Interviewer: The starting design is a 77-residue minibinder: SLAKKLLNAGLSPEEEFDLFMQNPEAAQLQDEADEEIYREFKRLKRENPGLSDDDFQDYYDENFPAKLAAYAAKAAQ

Its target is a bacterial HigB domain-containing protein from a toxin-antitoxin system: MHIIARKTLIEFAEKYPDAKAPLKRWWTVCRKNNFGSFAELKRTFGSADIVLNCLIFNIGEGKYRLVARVNFTAYRLWIKYILPHKAYEKLNLREDEKCQ

Backbone model:
Amino acid sequence: MHIIARKTLIEFAEKYPDAKAPLKRWWTVCRKNNFGSFAELKRTFGSADIVLNCLIFNIGEGKYRLVARVNFTAYRLWIKYILPHKAYEKLNLREDEKCQ
Amino acid sequence: SLAKKLLNAGLSPEEEFDLFMQNPEAAQLQDEADEEIYREFKRLKRENPGLSDDDFQDYYDENFPAKLAAYAAKAAQ
Repeated sequence: MHIIARKTLIEFAEKYPDAKAPLKRWWTVCRKNNFGSFAELKRTFGSADIVLNCLIFNIGEGKYRLVARVNFTAYRLWIKYILPHKAYEKLNLREDEKCQ
Repeated sequence: SLAKKLLNAGLSPEEEFDLFMQNPEAAQLQDEADEEIYREFKRLKRENPGLSDDDFQDYYDENFPAKLAAYAAKAAQ
């Protein structure tokens, strides 16, 4: 998968050092695979969810959430948010333009 | 340069992540190049009905080196 917003990933890993290793693993798996559908992706990321065009990944044993807009035809992930779980709970992705 | 190193090294995904952690400016330049390529491809699809998202990977591979070099040169000014 192509992954954009590398800066978002790096800044979060710097701010939250315990997210660094889980985010590196997430990056590695996504960069090594082209997922053509949510079903294919969920075989690798069993706890992943989807809301509209956004995938939600559990990072660091559920401590963090990574939200990325997906285009399965282009094999592209665009990171929109990386948040602590409590901050993620305040989002309404169904009404978020970034997921439309 | 860091940009040239990234283009020529054939880094593993693990090495890519470590490089960006050590060189946030490289991550920023690559993000900027990616965003321009995405905007250009979206425009080309509007102008050329025969293109689809299935063509994106080939377009990206052909255009990323020049875009990264252009952003690296602009940042040096």

How does the binder sit?

Designer: All structures and binding effects here come from a prediction model, not from laboratory measurement. The binder's second helix lays Phe17, Phe20 and Met21 across a patch around target Ile10 and Trp27. Its third helix brings Asp31 and Asp34 to target Arg6, and Tyr38 to target Arg76 and Trp78. Its fourth reaches target His2 and Ala74.

Interviewer: What does p.Phe17Asp + p.Asp18Trp do to the binder?

Designer: Binder Phe17 rests against target Leu23, Lys24 and Trp27, while binder Asp18 pairs with that lysine. Predicted affinity is far lower with these mutations, and the variant cannot be placed reliably. Charge in a hydrophobic patch and the loss of a salt bridge could both contribute.

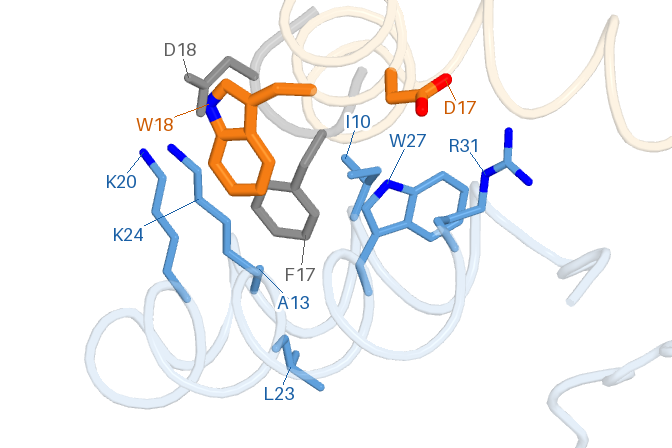
The p.Phe17Asp + p.Asp18Trp variant is laid onto the earlier pose near target Leu23, Lys24 and Trp27, with old side chains gray, new ones orange and target residues blue. Each close-up shows one of several predicted models, with close polar atoms joined by dashes; the text follows the consensus of the predictions, so the two can differ.

Interviewer: Binder Gln30 hydrogen-bonds to target Arg6. How does p.Gln30Ser fare?

Designer: It is predicted to be beneficial, and this variant becomes the parent sequence. Serine touches the arginine without the hydrogen bond. Binder Asp34 gains a salt bridge to target Arg76 and binder Phe17 reaches target Ile10, although some other contacts fade. A smaller residue may let its neighbors settle more favorably.

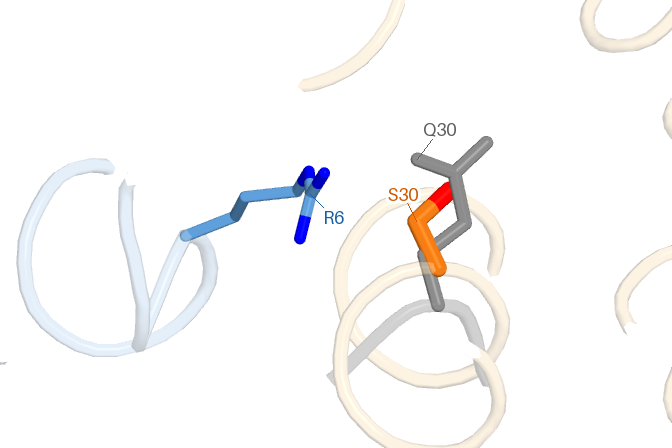
The p.Gln30Ser mutation is shown beside target Arg6.

Interviewer: What about p.Ala27Trp + p.Glu35Ile?

Designer: Binder Ala27 touches target Arg6, and binder Glu35 touches target Ile4. The modelled interface deteriorates sharply. Both replacements keep those partners and the isoleucine adds target Trp78, but binder Gln28 loses its hydrogen bond to target Lys7 and binder Ser30 leaves target Arg6. The new tryptophan may crowd this area, though neither mutation is isolated.

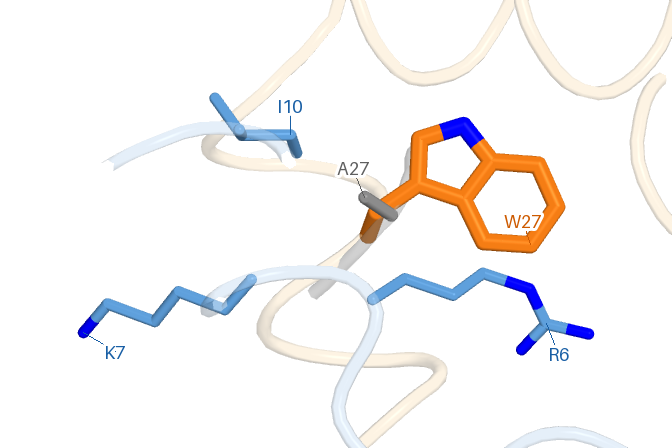
The p.Ala27Trp mutation appears with target Arg6, Lys7 and Ile10.

Interviewer: Binder Phe20 lies against target Arg6, Ile10 and Trp27. What happens with p.Phe20His?

Designer: The variant is expected to be a weaker binder. Histidine retains target Arg6 and Ile10 but loses Trp27, and the salt bridge from binder Asp34 to target Arg76 also goes. A smaller, more polar ring probably covers this hydrophobic patch less well.

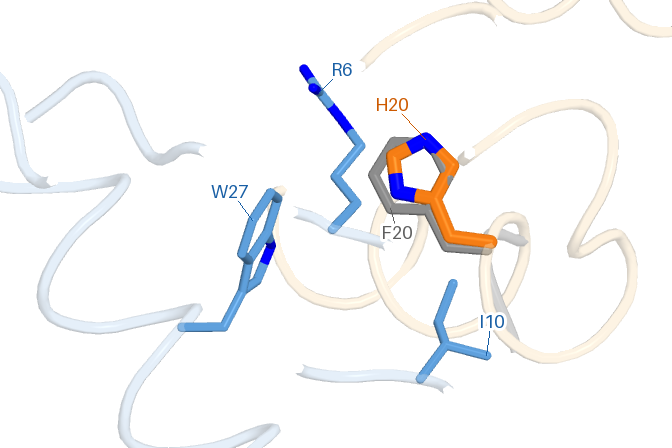
Target Arg6, Ile10 and Trp27 are drawn around p.Phe20His.

Interviewer: And p.Gln28Glu, where the glutamine hydrogen-bonds to target Lys7?

Designer: That is predicted to be neutral, so the parent sequence stays. Glutamate forms a salt bridge with the same lysine. Trading one polar interaction for another may gain little, since charged groups give up favorable contact with water when they pair.

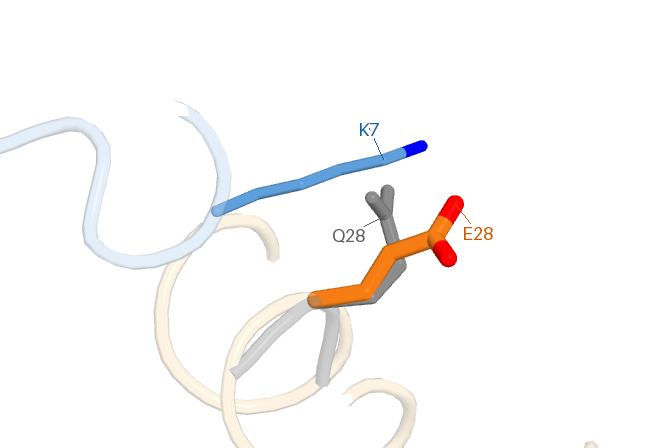
The p.Gln28Glu mutation is shown with target Lys7.

Interviewer: How does p.Asp31Asn turn out?

Designer: Binder Asp31 forms a salt bridge with target Arg6 and hydrogen-bonds to the backbone of target Arg6 and Lys7. The mutation is predicted to be strongly deleterious. Asparagine merely touches target Lys7, with those polar links gone. Because the side chains are similar in size, the charged carboxylate is probably what matters.

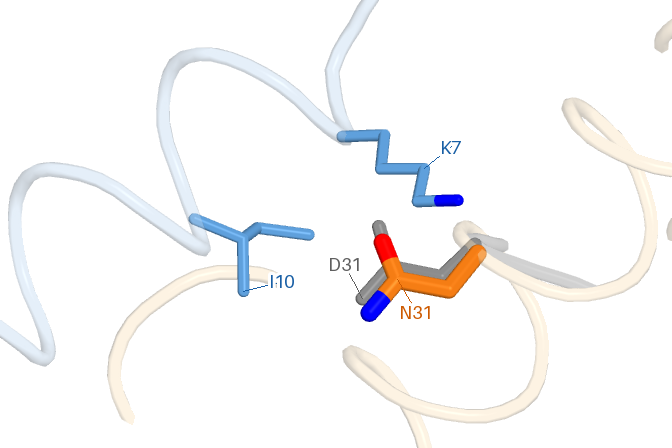
The p.Asp31Asn site appears near target Lys7 and Ile10, with the old binder laid onto the new pose.

Interviewer: What comes of p.Glu16Val + p.Phe64Tyr?

Designer: Binder Glu16 leans on target Trp27 and pairs with target Arg31, whereas binder Phe64 has no consistent target partner. Predicted affinity is much lower. Valine only grazes the tryptophan and cannot form the salt bridge, and the tyrosine finds no steady contact either. That points toward position 16, but an effect of position 64 on the binder's fold cannot be excluded.

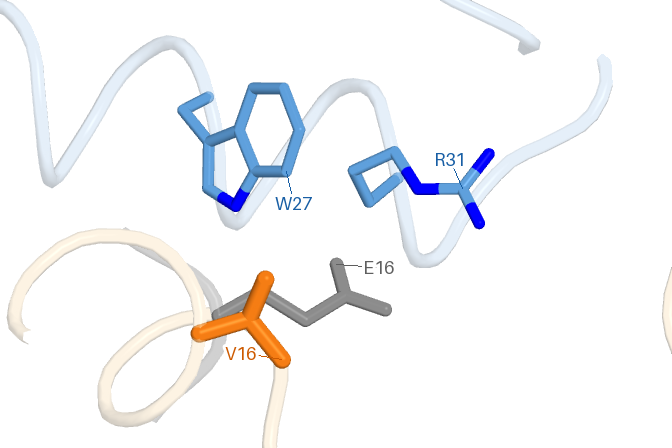
The p.Glu16Val mutation is drawn with target Trp27 and Arg31.

Interviewer: And p.Tyr38Trp + p.Asp54Lys?

Designer: Binder Tyr38 rests on target Arg76 and Trp78, while binder Asp54 just brushes target Thr73. The modelled interface improves, and both mutations join the parent sequence. Tryptophan keeps the tyrosine's partners and adds target Ala74, while the lysine remains peripheral. The broader ring may fill the site better, although the charge reversal could also contribute.

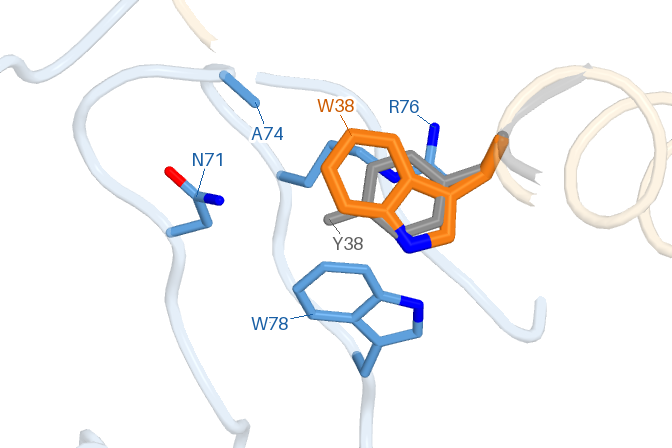
Target Asn71, Ala74, Arg76 and Trp78 are shown around p.Tyr38Trp.

Interviewer: Binder Ala27 sits against target Arg6. What does p.Ala27Glu do?

Designer: It is predicted to be very harmful. Glutamate contacts target Ala5, Lys7 and Ile10 and hydrogen-bonds to the lysine's backbone, but binder Asp31 and Asp34 both lose their salt bridges to target Arg6. A larger residue here seems to disturb an arrangement worth more than the added contacts.

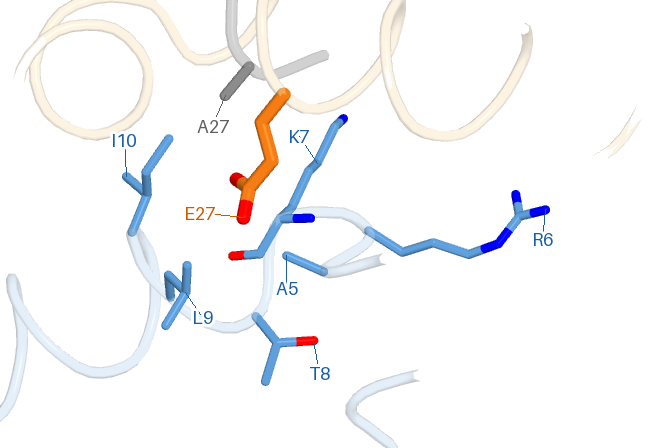
The p.Ala27Glu mutation appears beside the target stretch from Ala5 to Ile10.

Interviewer: How about p.Phe56Tyr, where the phenylalanine meets target His2, Ala74 and Arg76?

Designer: Predicted affinity is essentially unchanged, and the mutation is not kept. Tyrosine preserves those contacts and adds a hydrogen bond to the arginine. The ring probably does the useful work, with the new bond only offsetting the hydroxyl's lost contact with water.

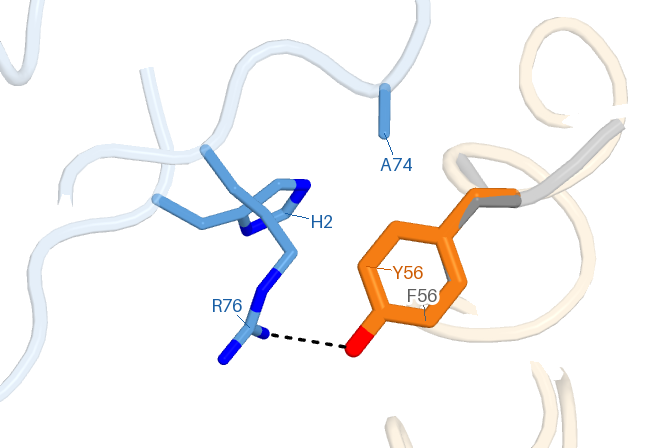
The p.Phe56Tyr mutation is shown with target His2, Ala74 and Arg76.

Interviewer: What happens with p.Gln28Glu + p.Gln57Pro?

Designer: These binder glutamines hydrogen-bond to target Lys7 and His2, respectively. The pair is predicted to be harmless but brings no gain, so the parent sequence stands. Glutamate again pairs with the lysine, while proline gives up the histidine and touches target Tyr75. Neither original hydrogen bond appears essential.

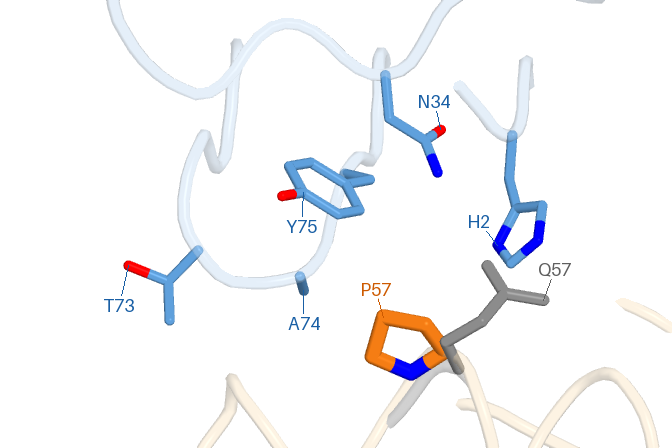
The p.Gln57Pro mutation is drawn near target His2, Ala74 and Tyr75.

Interviewer: And p.Phe20Gln + p.Trp38Glu?

Designer: Binder Phe20 covers target Arg6, Ile10 and Trp27, and binder Trp38 covers target Ala74, Arg76 and Trp78. This variant is expected to be a far weaker binder. Glutamine hydrogen-bonds to target Arg6 and glutamate pairs with target Arg76, but neither reaches a target tryptophan. Binder Asp31 and Asp34 also lose their salt bridges to target Arg6. Polar links seem a poor substitute for aromatic packing, though each mutation's share is unknown.

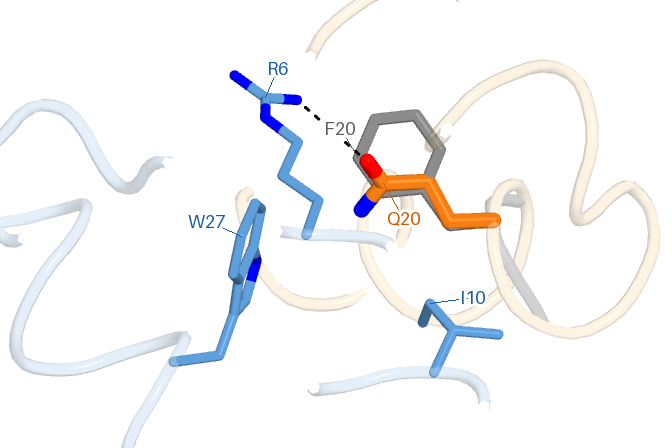
The p.Phe20Gln mutation appears with target Arg6, Ile10 and Trp27.

Interviewer: How does p.Pro13Glu + p.Asp34Tyr fare?

Designer: Binder Pro13 nestles against target Thr28, Arg31 and Lys32, with a backbone hydrogen bond to target Trp27. Binder Asp34 touches target Ile4 and bridges target Arg6 and Arg76. The modelled interface deteriorates greatly. Glutamate keeps the proline's contacts, while tyrosine hydrogen-bonds to target Arg6 but forms no salt bridges, and binder Asp31 loses its own. The missing charge at position 34 is a plausible cause, though removing proline may matter too.

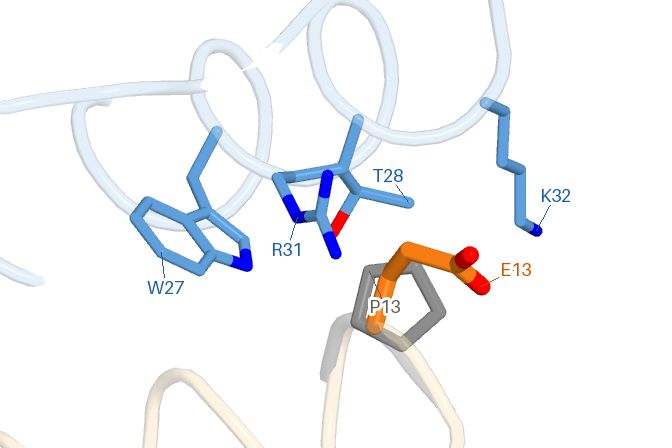
Target Trp27, Thr28, Arg31 and Lys32 are drawn around p.Pro13Glu.

Interviewer: What about p.Glu14Asp + p.Glu35Ala?

Designer: Binder Glu14 contacts target Lys24 and Thr28 and pairs with target Lys32, while binder Glu35 touches target Ile4. The combination is predicted to be neutral and is not carried forward. Aspartate exchanges the salt bridge for a hydrogen bond to the threonine, and alanine hardly reaches the isoleucine. The lost interactions probably contribute little or are compensated.

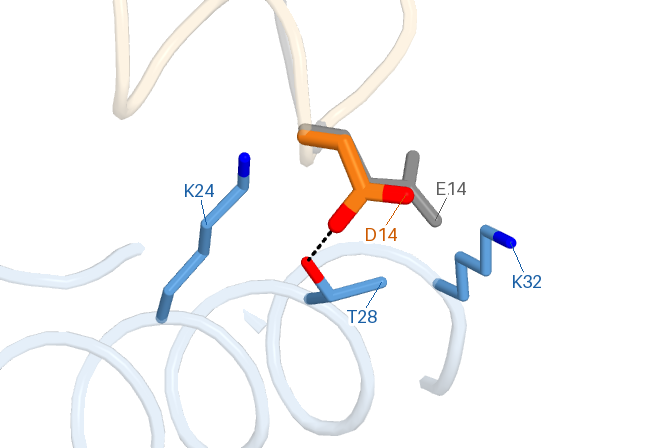
The p.Glu14Asp mutation is shown with target Lys24, Thr28 and Lys32.

Interviewer: Binder Ser30 touches target Arg6, and binder Asp34 pairs with target Arg6 and Arg76. What does p.Ser30Trp + p.Asp34Val do?

Designer: Predicted affinity is far lower. Tryptophan still meets target Arg6, but valine keeps only target Ile4, and binder Asp31 loses its salt bridge. This again suggests that position 34 needs its charge, although bulk at position 30 could also be responsible.

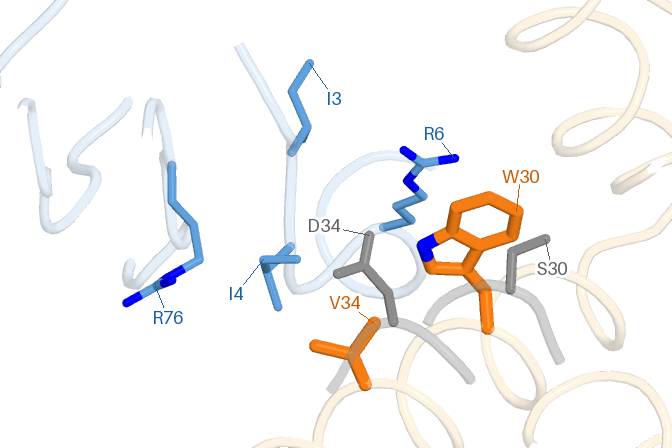
The p.Ser30Trp + p.Asp34Val mutations appear with target Ile3, Ile4, Arg6 and Arg76.

Interviewer: And p.Phe20Glu + p.Ser30Gln?

Designer: Both original residues contact target Arg6, and the phenylalanine also covers target Ile10 and Trp27. Together the mutations are predicted to be severely deleterious. Glutamate pairs with the arginine but leaves the isoleucine, glutamine regains its hydrogen bond to the arginine, and binder Asp34 loses its salt bridge to target Arg76. The variant probably suffers both from charge in a hydrophobic patch and from reversing the helpful serine mutation.

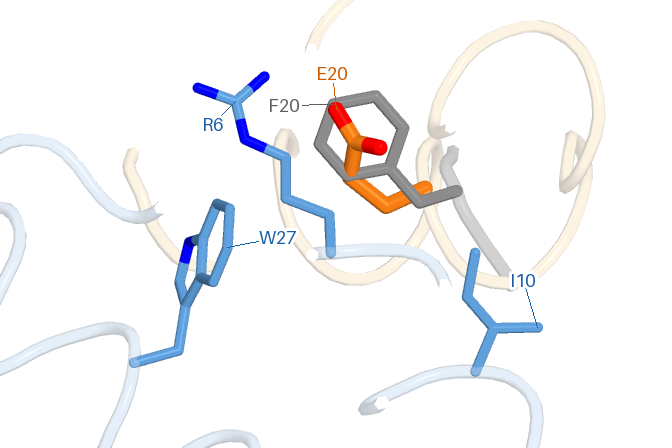
The p.Phe20Glu mutation is drawn with target Arg6, Ile10 and Trp27.

Interviewer: Which design comes out best overall?

Designer: The one carrying p.Gln30Ser + p.Tyr38Trp + p.Asp54Lys. It is expected to be a much stronger binder than the starting design, and its interface is predicted with confidence.

Its sequence is: SLAKKLLNAGLSPEEEFDLFMQNPEAAQLSDEADEEIWREFKRLKRENPGLSDKDFQDYYDENFPAKLAAYAAKAAQ

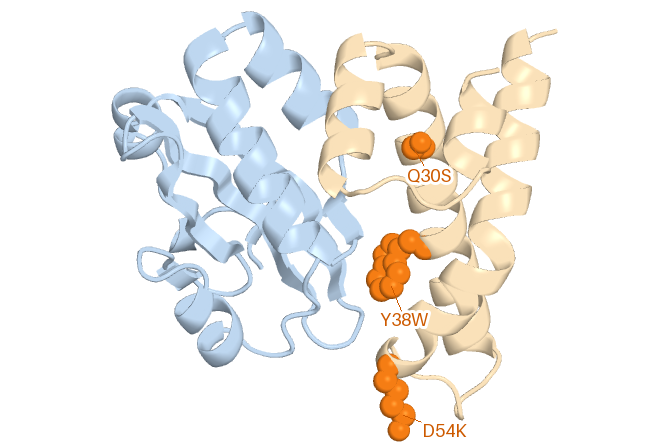
The whole final complex is shown with the target pale blue, the binder pale orange and side chains that differ from the start as orange spheres.

Interviewer: So what does this target want from a binder?

Designer: The predictions favor aromatic packing alongside precisely placed negative charge. Binder Phe20 suits the patch at target Ile10 and Trp27, and binder Asp31 holds target Arg6 and the adjoining backbone. Paired mutations suggest, less directly, keeping binder Phe17 on the same patch, Asp34 between the target arginines, and Glu16 and Asp18 opposite positive charges. They also support a large aromatic at binder position 38, against target Arg76 and Trp78.

Small side chains are favored at binder positions 27 and 30, beside target Arg6, while positions 14, 28, 35, 56 and 57 tolerate some change. The predictions argue against polar replacements for the central aromatics, against removing the charge at binder position 31 or 34, and against any new contact that comes at the cost of the salt bridges around target Arg6.